# Shaping a minibinder against a short-chain dehydrogenase/reductase

The target, a Terrabacteria group oxidoreductase of this family: MTDKGTALITGSYGGLGTCFTDIHAASGGGLILVGRSQRKLEEQAEKVGREYGVQVHTIAADLSDPSAAAMIYDTCKSHGWTVNYLINNVGFGGQGISPGKGPWSRTCP

The starting minibinder: SLLFERLIIFFLNSGYIAEEVYEDKDGNVYLRVYRIEKGETKPVPVTSQTEDSVTFELDGKPATIRRLADNVYKIDQ

The two are predicted to dock like this:
């Protein structure tokens, strides 16, 4: 099938995350949904997949964990998933990744 | 500019994480990337930029990160 591009969305089942998910799925794009609760991710994926007919994958991850980004990459690589859009609704946190400040810093107030 | 005021955290399909765009004291613009498989961080020169995008090279291949909206980015590799 023609690929409209896959969006990886952090915080996908939160308020804005739900909106971003629906918009991309409505365009026919595939999704990789990321959040802490596997149950909420699976519920969202089933609903969106049924409603829009797009491929929806899930990755349960604690984004405050510094190893989360590597685990997400490894998961995508092992399944051959290519990410074309990033919607960083809940930013990667923890060691080495921090919005607005220097590289790989974990210094948080 | 927008790119200097924000940390851009992206999973890049090539096994890198783009962390931030920054300017050094001499005015050179860089993208700080973390290479997942090597566990190392390095600066990558930004070869061109616009108000909403940065272009650079990873492993000899061009890549562009374009901001489409707050927190929404297109990755072109």
């Amino acid at each position: 099938m023609t690929d409209k591009g896959t969006a990886l969305i952090t915080g996908s089942y939160g308020g804005l995350g739900t909106c971003f998910t629906d918009i991309h799925a409505a365009s026919g794009g595939g999704l990789i949904l990321v959040g802490r609760s596997q149950r909420k991710l699976e519920e969202q994926a089933e609903k969106v997949g049924r409603e829009y007919g797009v491929q929806v994958h899930t990755i349960a991850a604690d984004l405050s964990d510094p190893s989360a980004a590597a685990m997400i990459y490894d998961t995508c690589k092992s399944h051959g998933w290519t990410v074309n859009y990033l919607i960083n609704n809940v930013g990667f946190g923890g060691q080495g990744i921090s919005p607005g400040k220097g590289p790989w810093s974990r210094t948080c107030p | 500019s927008l790119l200097f005021e924000r940390l851009i955290i992206f999973f890049l399909n090539s096994g890198y994480i783009a962390e931030e765009v920054y300017e050094d004291k001499d005015g050179n613009v860089y993208l700080r990337v973390y290479r997942i498989e090597k566990g190392e961080t390095k600066p990558v020169p930004v070869t061109s930029q616009t108000e909403d995008s940065v272009t650079f090279e990873l492993d000899g291949k061009p890549a562009t990160i374009r901001r489409l909206a707050d927190n929404v980015y297109k990755i072109d590799q």

The binder's strand 8 pairs with the target's strand at Asn84 and Leu86. Nearby binder side chains meet target Phe20, Phe92 and a helix bearing Ala69, Tyr73 and Lys77.

All structures and outcomes here are computed, and none has been checked by experiment. Mutations are always in the binder, and each variant is compared with the parent sequence, the best design so far.

## 1. Position 32

Q: What follows from mutating arginine 32 to alanine?

A: The variant ranks worse, with no reliable placement on the target. Arg32, in strand 3, has no lasting target contact, so contacts do not explain the loss.

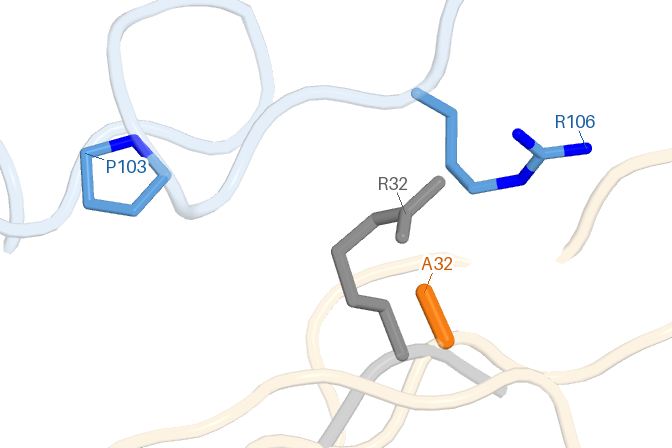
Arginine 32 to alanine, with the old side chain gray, the new one orange and target Pro103 and Arg106 blue. The close-ups each come from a single predicted structure, whose polar contacts are dashed; the description keeps to bonds found in a majority of the models.

## 2. Position 20

Q: How does glutamate 20 to leucine fare?

A: Predicted binding is reduced, and the docking becomes uncertain. Glu20, in strand 2, does not steadily touch the target, so its charge may matter indirectly.

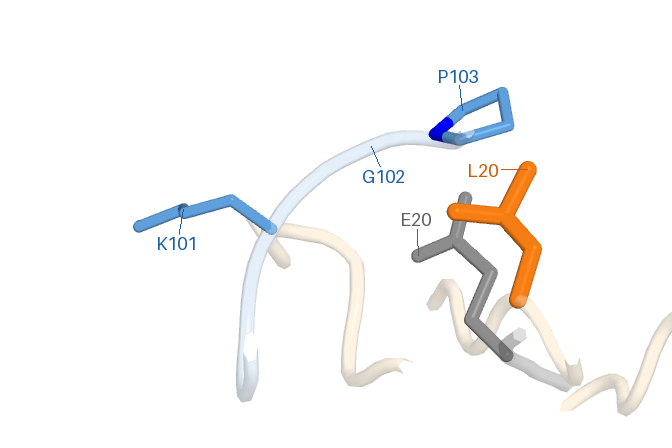
Glutamate 20 to leucine, overlaid on the parent's pose, with target Lys101, Gly102 and Pro103.

## 3. Position 20

Q: And glutamate 20 to proline?

A: This ranks worse, again without a dependable pose. Proline suits strands poorly, but since leucine also loses, removing glutamate may be the shared cause.

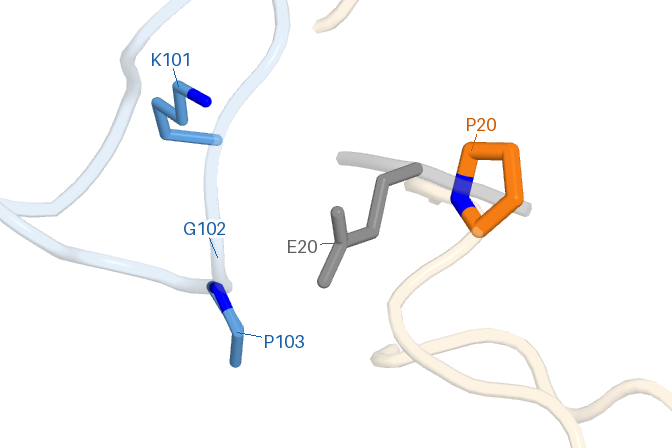
Glutamate 20 to proline, overlaid on the parent's pose, with target Lys101, Gly102 and Pro103.

## 4. Positions 15, 19, 71 and 75

Q: What about glycine 15 to tryptophan, glutamate 19 to tryptophan, asparagine 71 to leucine and isoleucine 75 to valine?

A: The modelled interface deteriorates, leaving no clear pose. In the parent, Gly15 grazes target Tyr73, Glu19 has no steady partner, and Asn71 and Ile75 make backbone hydrogen bonds to target Asn88 and Asn84. Added bulk could disturb this arrangement, though no mutation is isolated.

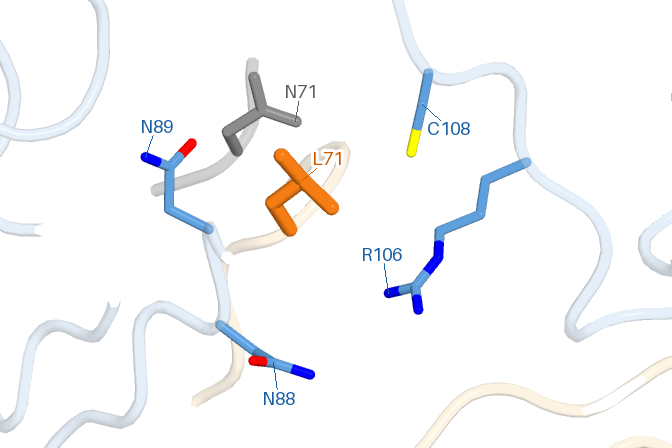
Asparagine 71 to leucine, with target Asn88 and Asn89.

## 5. Position 41

Q: What does threonine 41 to glycine do?

A: The variant is expected to be a weaker binder, and its placement is unsure. Thr41 has no regular target contact; glycine may loosen strand 4, where it sits.

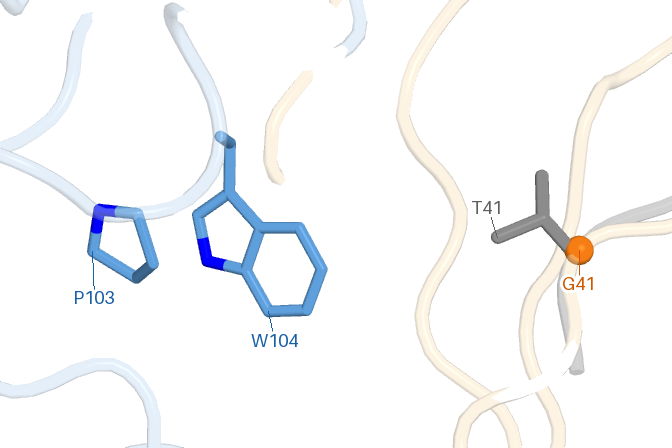
Threonine 41 to glycine, with target Pro103 and Trp104.

## 6. Positions 11, 71 and 73

Q: How do phenylalanine 11 to histidine, asparagine 71 to valine and tyrosine 73 to leucine perform together?

A: They rank worse, and no trustworthy complex emerges. In the parent, Phe11 rests against target Tyr73 and Val83, while binder Asn71 and Tyr73 pair with the target's backbone. Polar histidine may suit that hydrophobic patch poorly, but any of the mutations could be responsible.

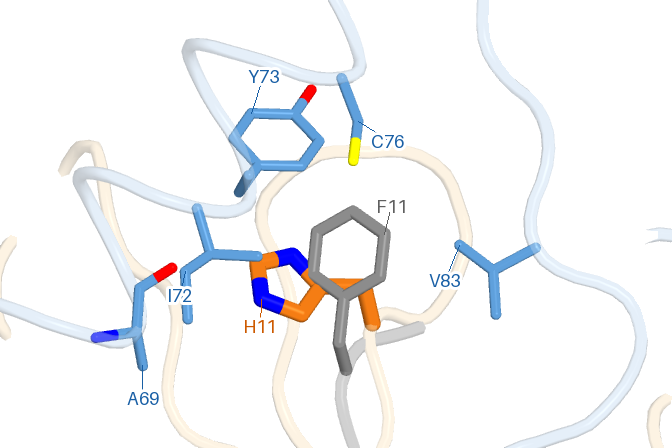
Phenylalanine 11 to histidine, overlaid on the parent's pose, with target Ile72, Tyr73 and Val83.

## 7. Position 19

Q: What happens with glutamate 19 to tyrosine?

A: Predicted binding is reduced, with the pose unresolved. Glu19, in strand 2, has no stable contact to lose, so the cause is unclear.

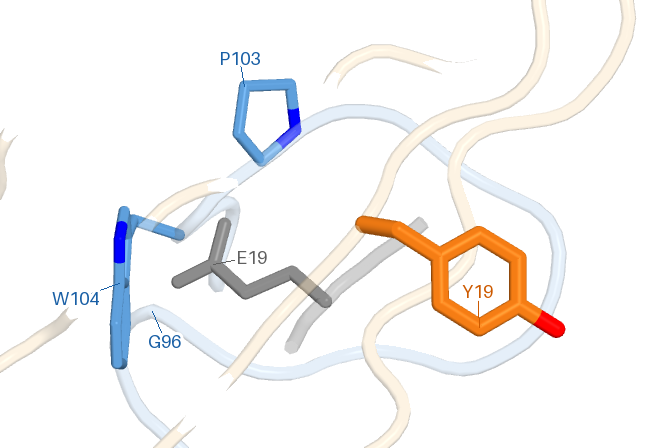
Glutamate 19 to tyrosine, overlaid on the parent's pose, with target Gly96, Pro103 and Trp104.

## 8. Positions 5, 7, 8 and 52

Q: What comes of glutamate 5 to serine, leucine 7 to alanine, isoleucine 8 to proline and aspartate 52 to leucine?

A: The variant ranks better and becomes the parent sequence. None of these loop positions steadily touches the target beforehand; afterwards the pose shifts and Pro8 just brushes target Asn88. Proline may stiffen the approach to strand 1, but the contacts explain little and the credit is shared.

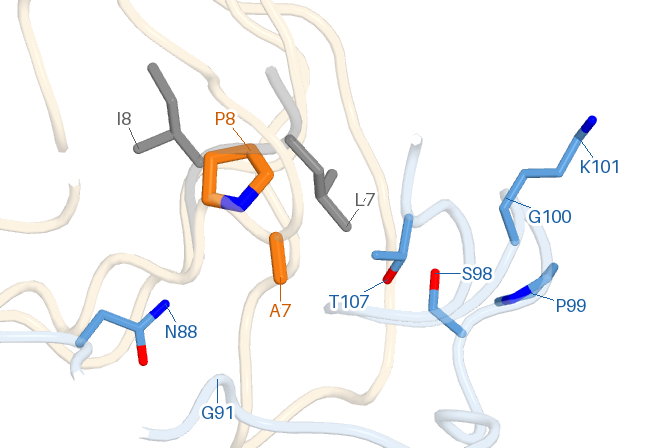
Leucine 7 to alanine and isoleucine 8 to proline, with target Asn88, Gly91 and Pro99.

## 9. Positions 9, 11 and 74

Q: What about isoleucine 9 to glutamate, phenylalanine 11 to tyrosine and lysine 74 to methionine?

A: The modelled interface deteriorates sharply, and no firm pose remains. In the parent, Ile9 lies against target Gly91 and Phe92, Phe11 against Ile72 and Tyr73, and Lys74 against Tyr85. Burying glutamate's charge is one plausible cost.

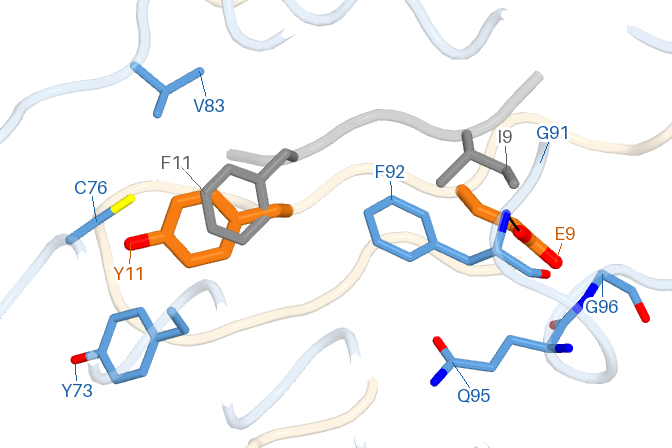
Phenylalanine 11 to tyrosine and isoleucine 9 to glutamate, with target Tyr73, Gly91 and Phe92.

## 10. Positions 11, 14, 19 and 68

Q: How do phenylalanine 11 to glutamate, serine 14 to glycine, glutamate 19 to alanine and leucine 68 to glutamine fare?

A: They rank far worse, without a credible docking. The parent's Ser14 and Glu19 only skim the target, whereas Phe11 meets target Ile72 and Tyr73, and Leu68 meets Tyr85. Making those hydrophobic residues polar may be the larger problem.

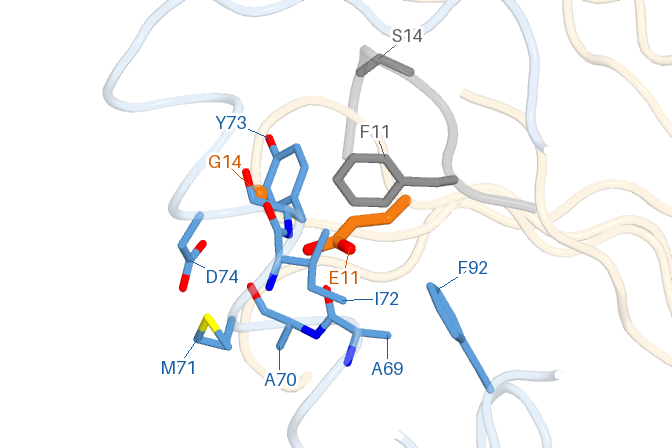
Phenylalanine 11 to glutamate and serine 14 to glycine, overlaid on the parent's pose, with target Ile72 and Tyr73.

## 11. Positions 8, 11, 68 and 75

Q: And proline 8 to threonine, phenylalanine 11 to methionine, leucine 68 to glutamine and isoleucine 75 to valine?

A: Predicted binding is reduced and the placement is doubtful. Pro8's light touch on target Asn88, the packing of Phe11 and Leu68, and Ile75's pairing with Asn84 are all at stake. Gln68 and Val75 each recur from losing variants, but neither is tested alone.

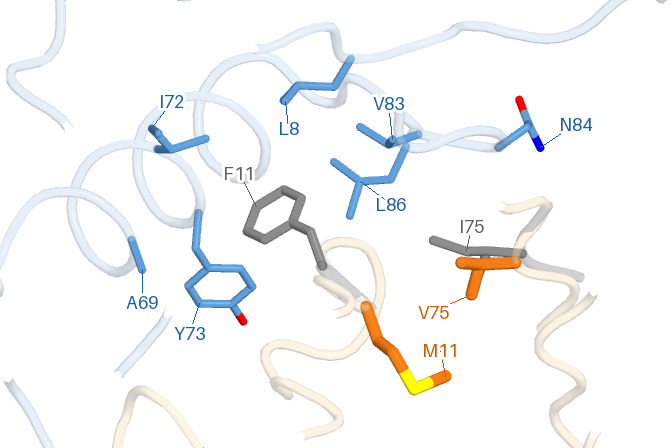
Phenylalanine 11 to methionine and isoleucine 75 to valine, with target Ile72, Tyr73 and Asn84.

## 12. Positions 7, 9 and 17

Q: What results from alanine 7 to leucine, isoleucine 9 to alanine and isoleucine 17 to leucine?

A: The variant ranks worse. In a shifted pose, Leu7 gains target Ala69 and Phe92, and binder Val54 reaches Trp104. However, position 9 trades Gly91 and Phe92 for a faint touch on Leu86, and position 17 loses its marginal contact with Ala69. New contacts need not mean a better fit.

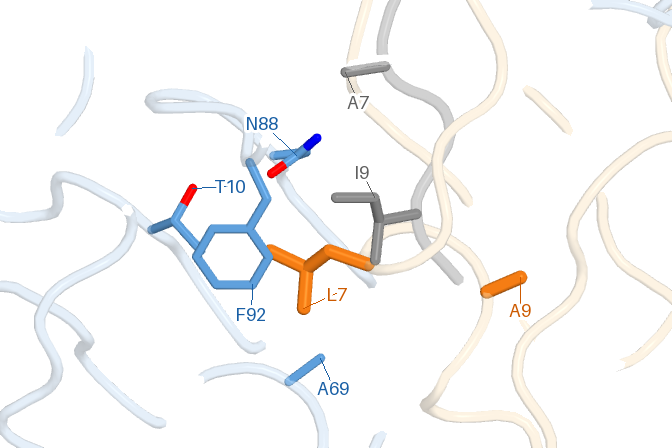
Isoleucine 9 to alanine and alanine 7 to leucine, with the parent overlaid on the new pose, beside target Ala69 and Phe92.

## 13. Positions 6, 72, 73 and 74

Q: What about arginine 6 to glutamine, valine 72 to leucine, tyrosine 73 to arginine and lysine 74 to glutamine?

A: A much weaker binder is expected, with no settled pose. Arg6 lacks steady contacts, but in the parent's strand 8, Val72 meets target Ile87, Tyr73 pairs with Leu86 and Lys74 lies along Tyr85. Rewriting this stretch probably disturbs the strand pairing.

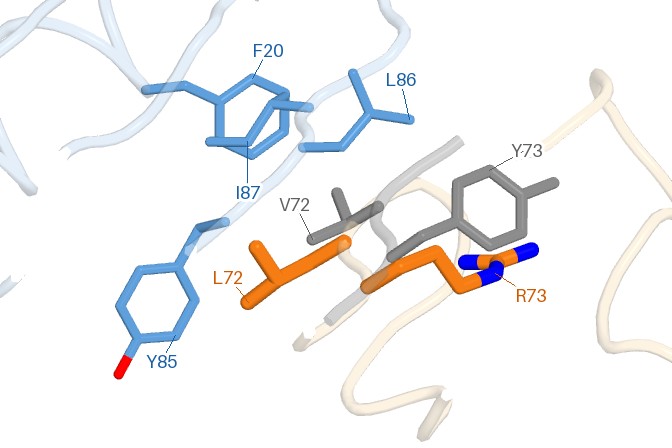
Valine 72 to leucine and tyrosine 73 to arginine, with target Phe20, Tyr85, Leu86 and Ile87.

## 14. Positions 12, 34, 37 and 73

Q: How do leucine 12 to isoleucine, tyrosine 34 to aspartate, glutamate 37 to lysine and tyrosine 73 to lysine perform?

A: Predicted binding is greatly reduced, and the docking is unreliable. In the parent, Leu12 grazes the target and Tyr34 has no steady contact, but Glu37 hydrogen-bonds to target Tyr73 and forms a salt bridge with Lys77. Lysine there could repel Lys77, while binder Lys73 would put charge near hydrophobic target Leu86.

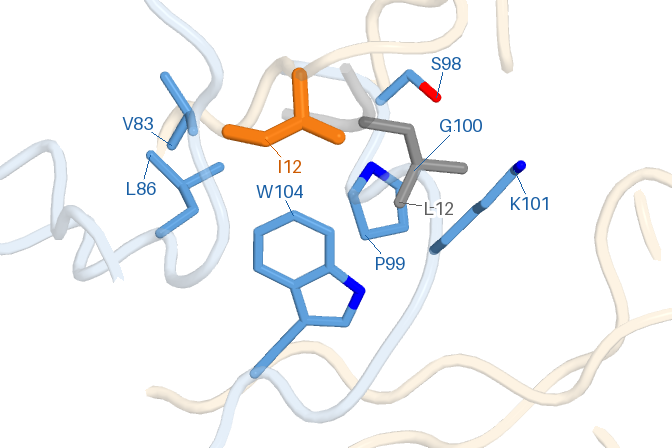
Leucine 12 to isoleucine, with target Val83 and Leu86.

## 15. Positions 9, 11 and 73

Q: What follows from isoleucine 9 to valine, phenylalanine 11 to leucine and tyrosine 73 to phenylalanine?

A: The modelled interface improves, making this the parent sequence. The pose shifts: Val9 touches target Leu86 instead of Gly91 and Phe92, and Phe73 adds packing against Leu86 to its backbone bond. Binder Phe10 gains Ala69 and Phe92, and Pro8's backbone hydrogen-bonds to Asn88. Leu11 has no steady contact, so Phe11's packing is dispensable in this combination.

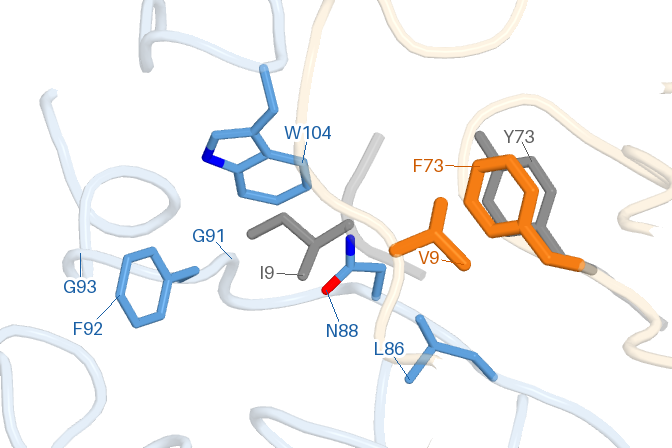
Isoleucine 9 to valine and tyrosine 73 to phenylalanine, with target Leu86, Asn88 and Phe92.

## 16. Positions 13, 73 and 75

Q: What about asparagine 13 to aspartate, phenylalanine 73 to tyrosine and isoleucine 75 to leucine?

A: The variant ranks far worse. Asp13 keeps the contacts with target Thr82 and Val83, and Leu75 adds packing on Asn84. As the pose shifts, though, position 73 keeps only its backbone bond to Leu86, and binder Asn71 loses a hydrogen bond to Asn89. The restored hydroxyl or the new charge may contribute.

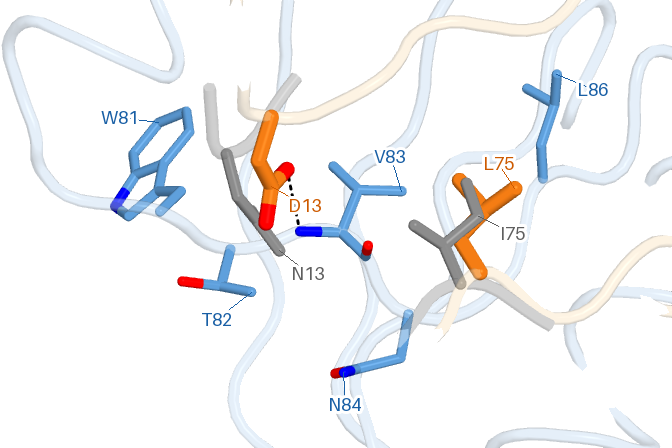
Asparagine 13 to aspartate and isoleucine 75 to leucine, with target Thr82, Val83 and Asn84.

## 17. Position 10

Q: What does phenylalanine 10 to glutamine do?

A: Predicted binding is improved, and the mutation is kept. Gln10, in strand 1, gives up target Leu63 and Ala69 but still lies against Leu86 and Phe92, adding hydrogen bonds to Asn88 and Phe92's backbone. Elsewhere, Asn13 gains packing on Val83 while Val9 leaves Leu86. Glutamine's amide apparently satisfies polar groups that a phenyl ring cannot.

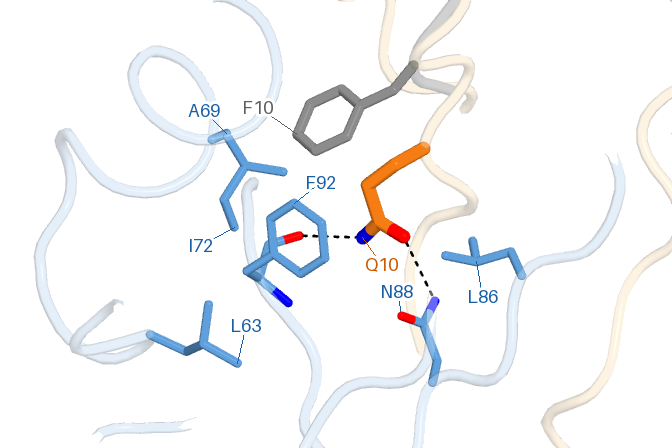
Phenylalanine 10 to glutamine, with target Leu86, Asn88 and Phe92.

## The resulting design

The best design carries the mutations of variants 8, 15 and 17, ranks far better than the start and has a confidently predicted interface.

Its sequence: SLLFSRAPVQLLNSGYIAEEVYEDKDGNVYLRVYRIEKGETKPVPVTSQTELSVTFELDGKPATIRRLADNVFKIDQ

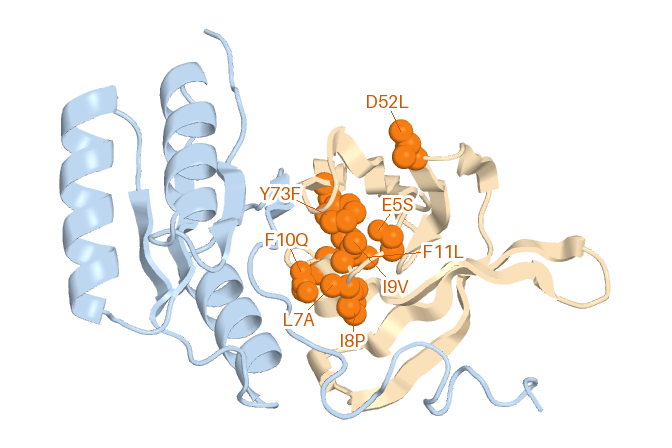
The final complex, with the target pale blue, the binder pale orange and side chains differing from the start as orange spheres.

## What this target wants

The predictions favor backbone pairing of binder Asn71, Phe73 and Ile75 with target Asn88, Leu86 and Asn84. Around it, they favor hydrophobic packing: Val72 against target Phe20 and Ile87, Leu68 and Lys74's aliphatic stem against Tyr85, Leu12 against Leu8, Ile72, Tyr73 and Val83, and Ile36 against Ala70 and Tyr73.

Polar side chains are favored where they have partners: Gln10 with target Asn88 and Phe92's backbone, Asn13 with Val83's backbone, Asn71 with Asn89, and Glu37 with Lys77, despite nearby Asp74. Gln10 is the only gain isolated by a single mutation.

The predictions discourage charge at binder positions 9, 11 and 73, glutamine at 68 and lysine at 37, though all are tested only in combinations. They also favor keeping Glu19, which ends up against target Trp104, along with Glu20, Arg32 and Thr41: lacking a steady contact does not make a residue safe to replace.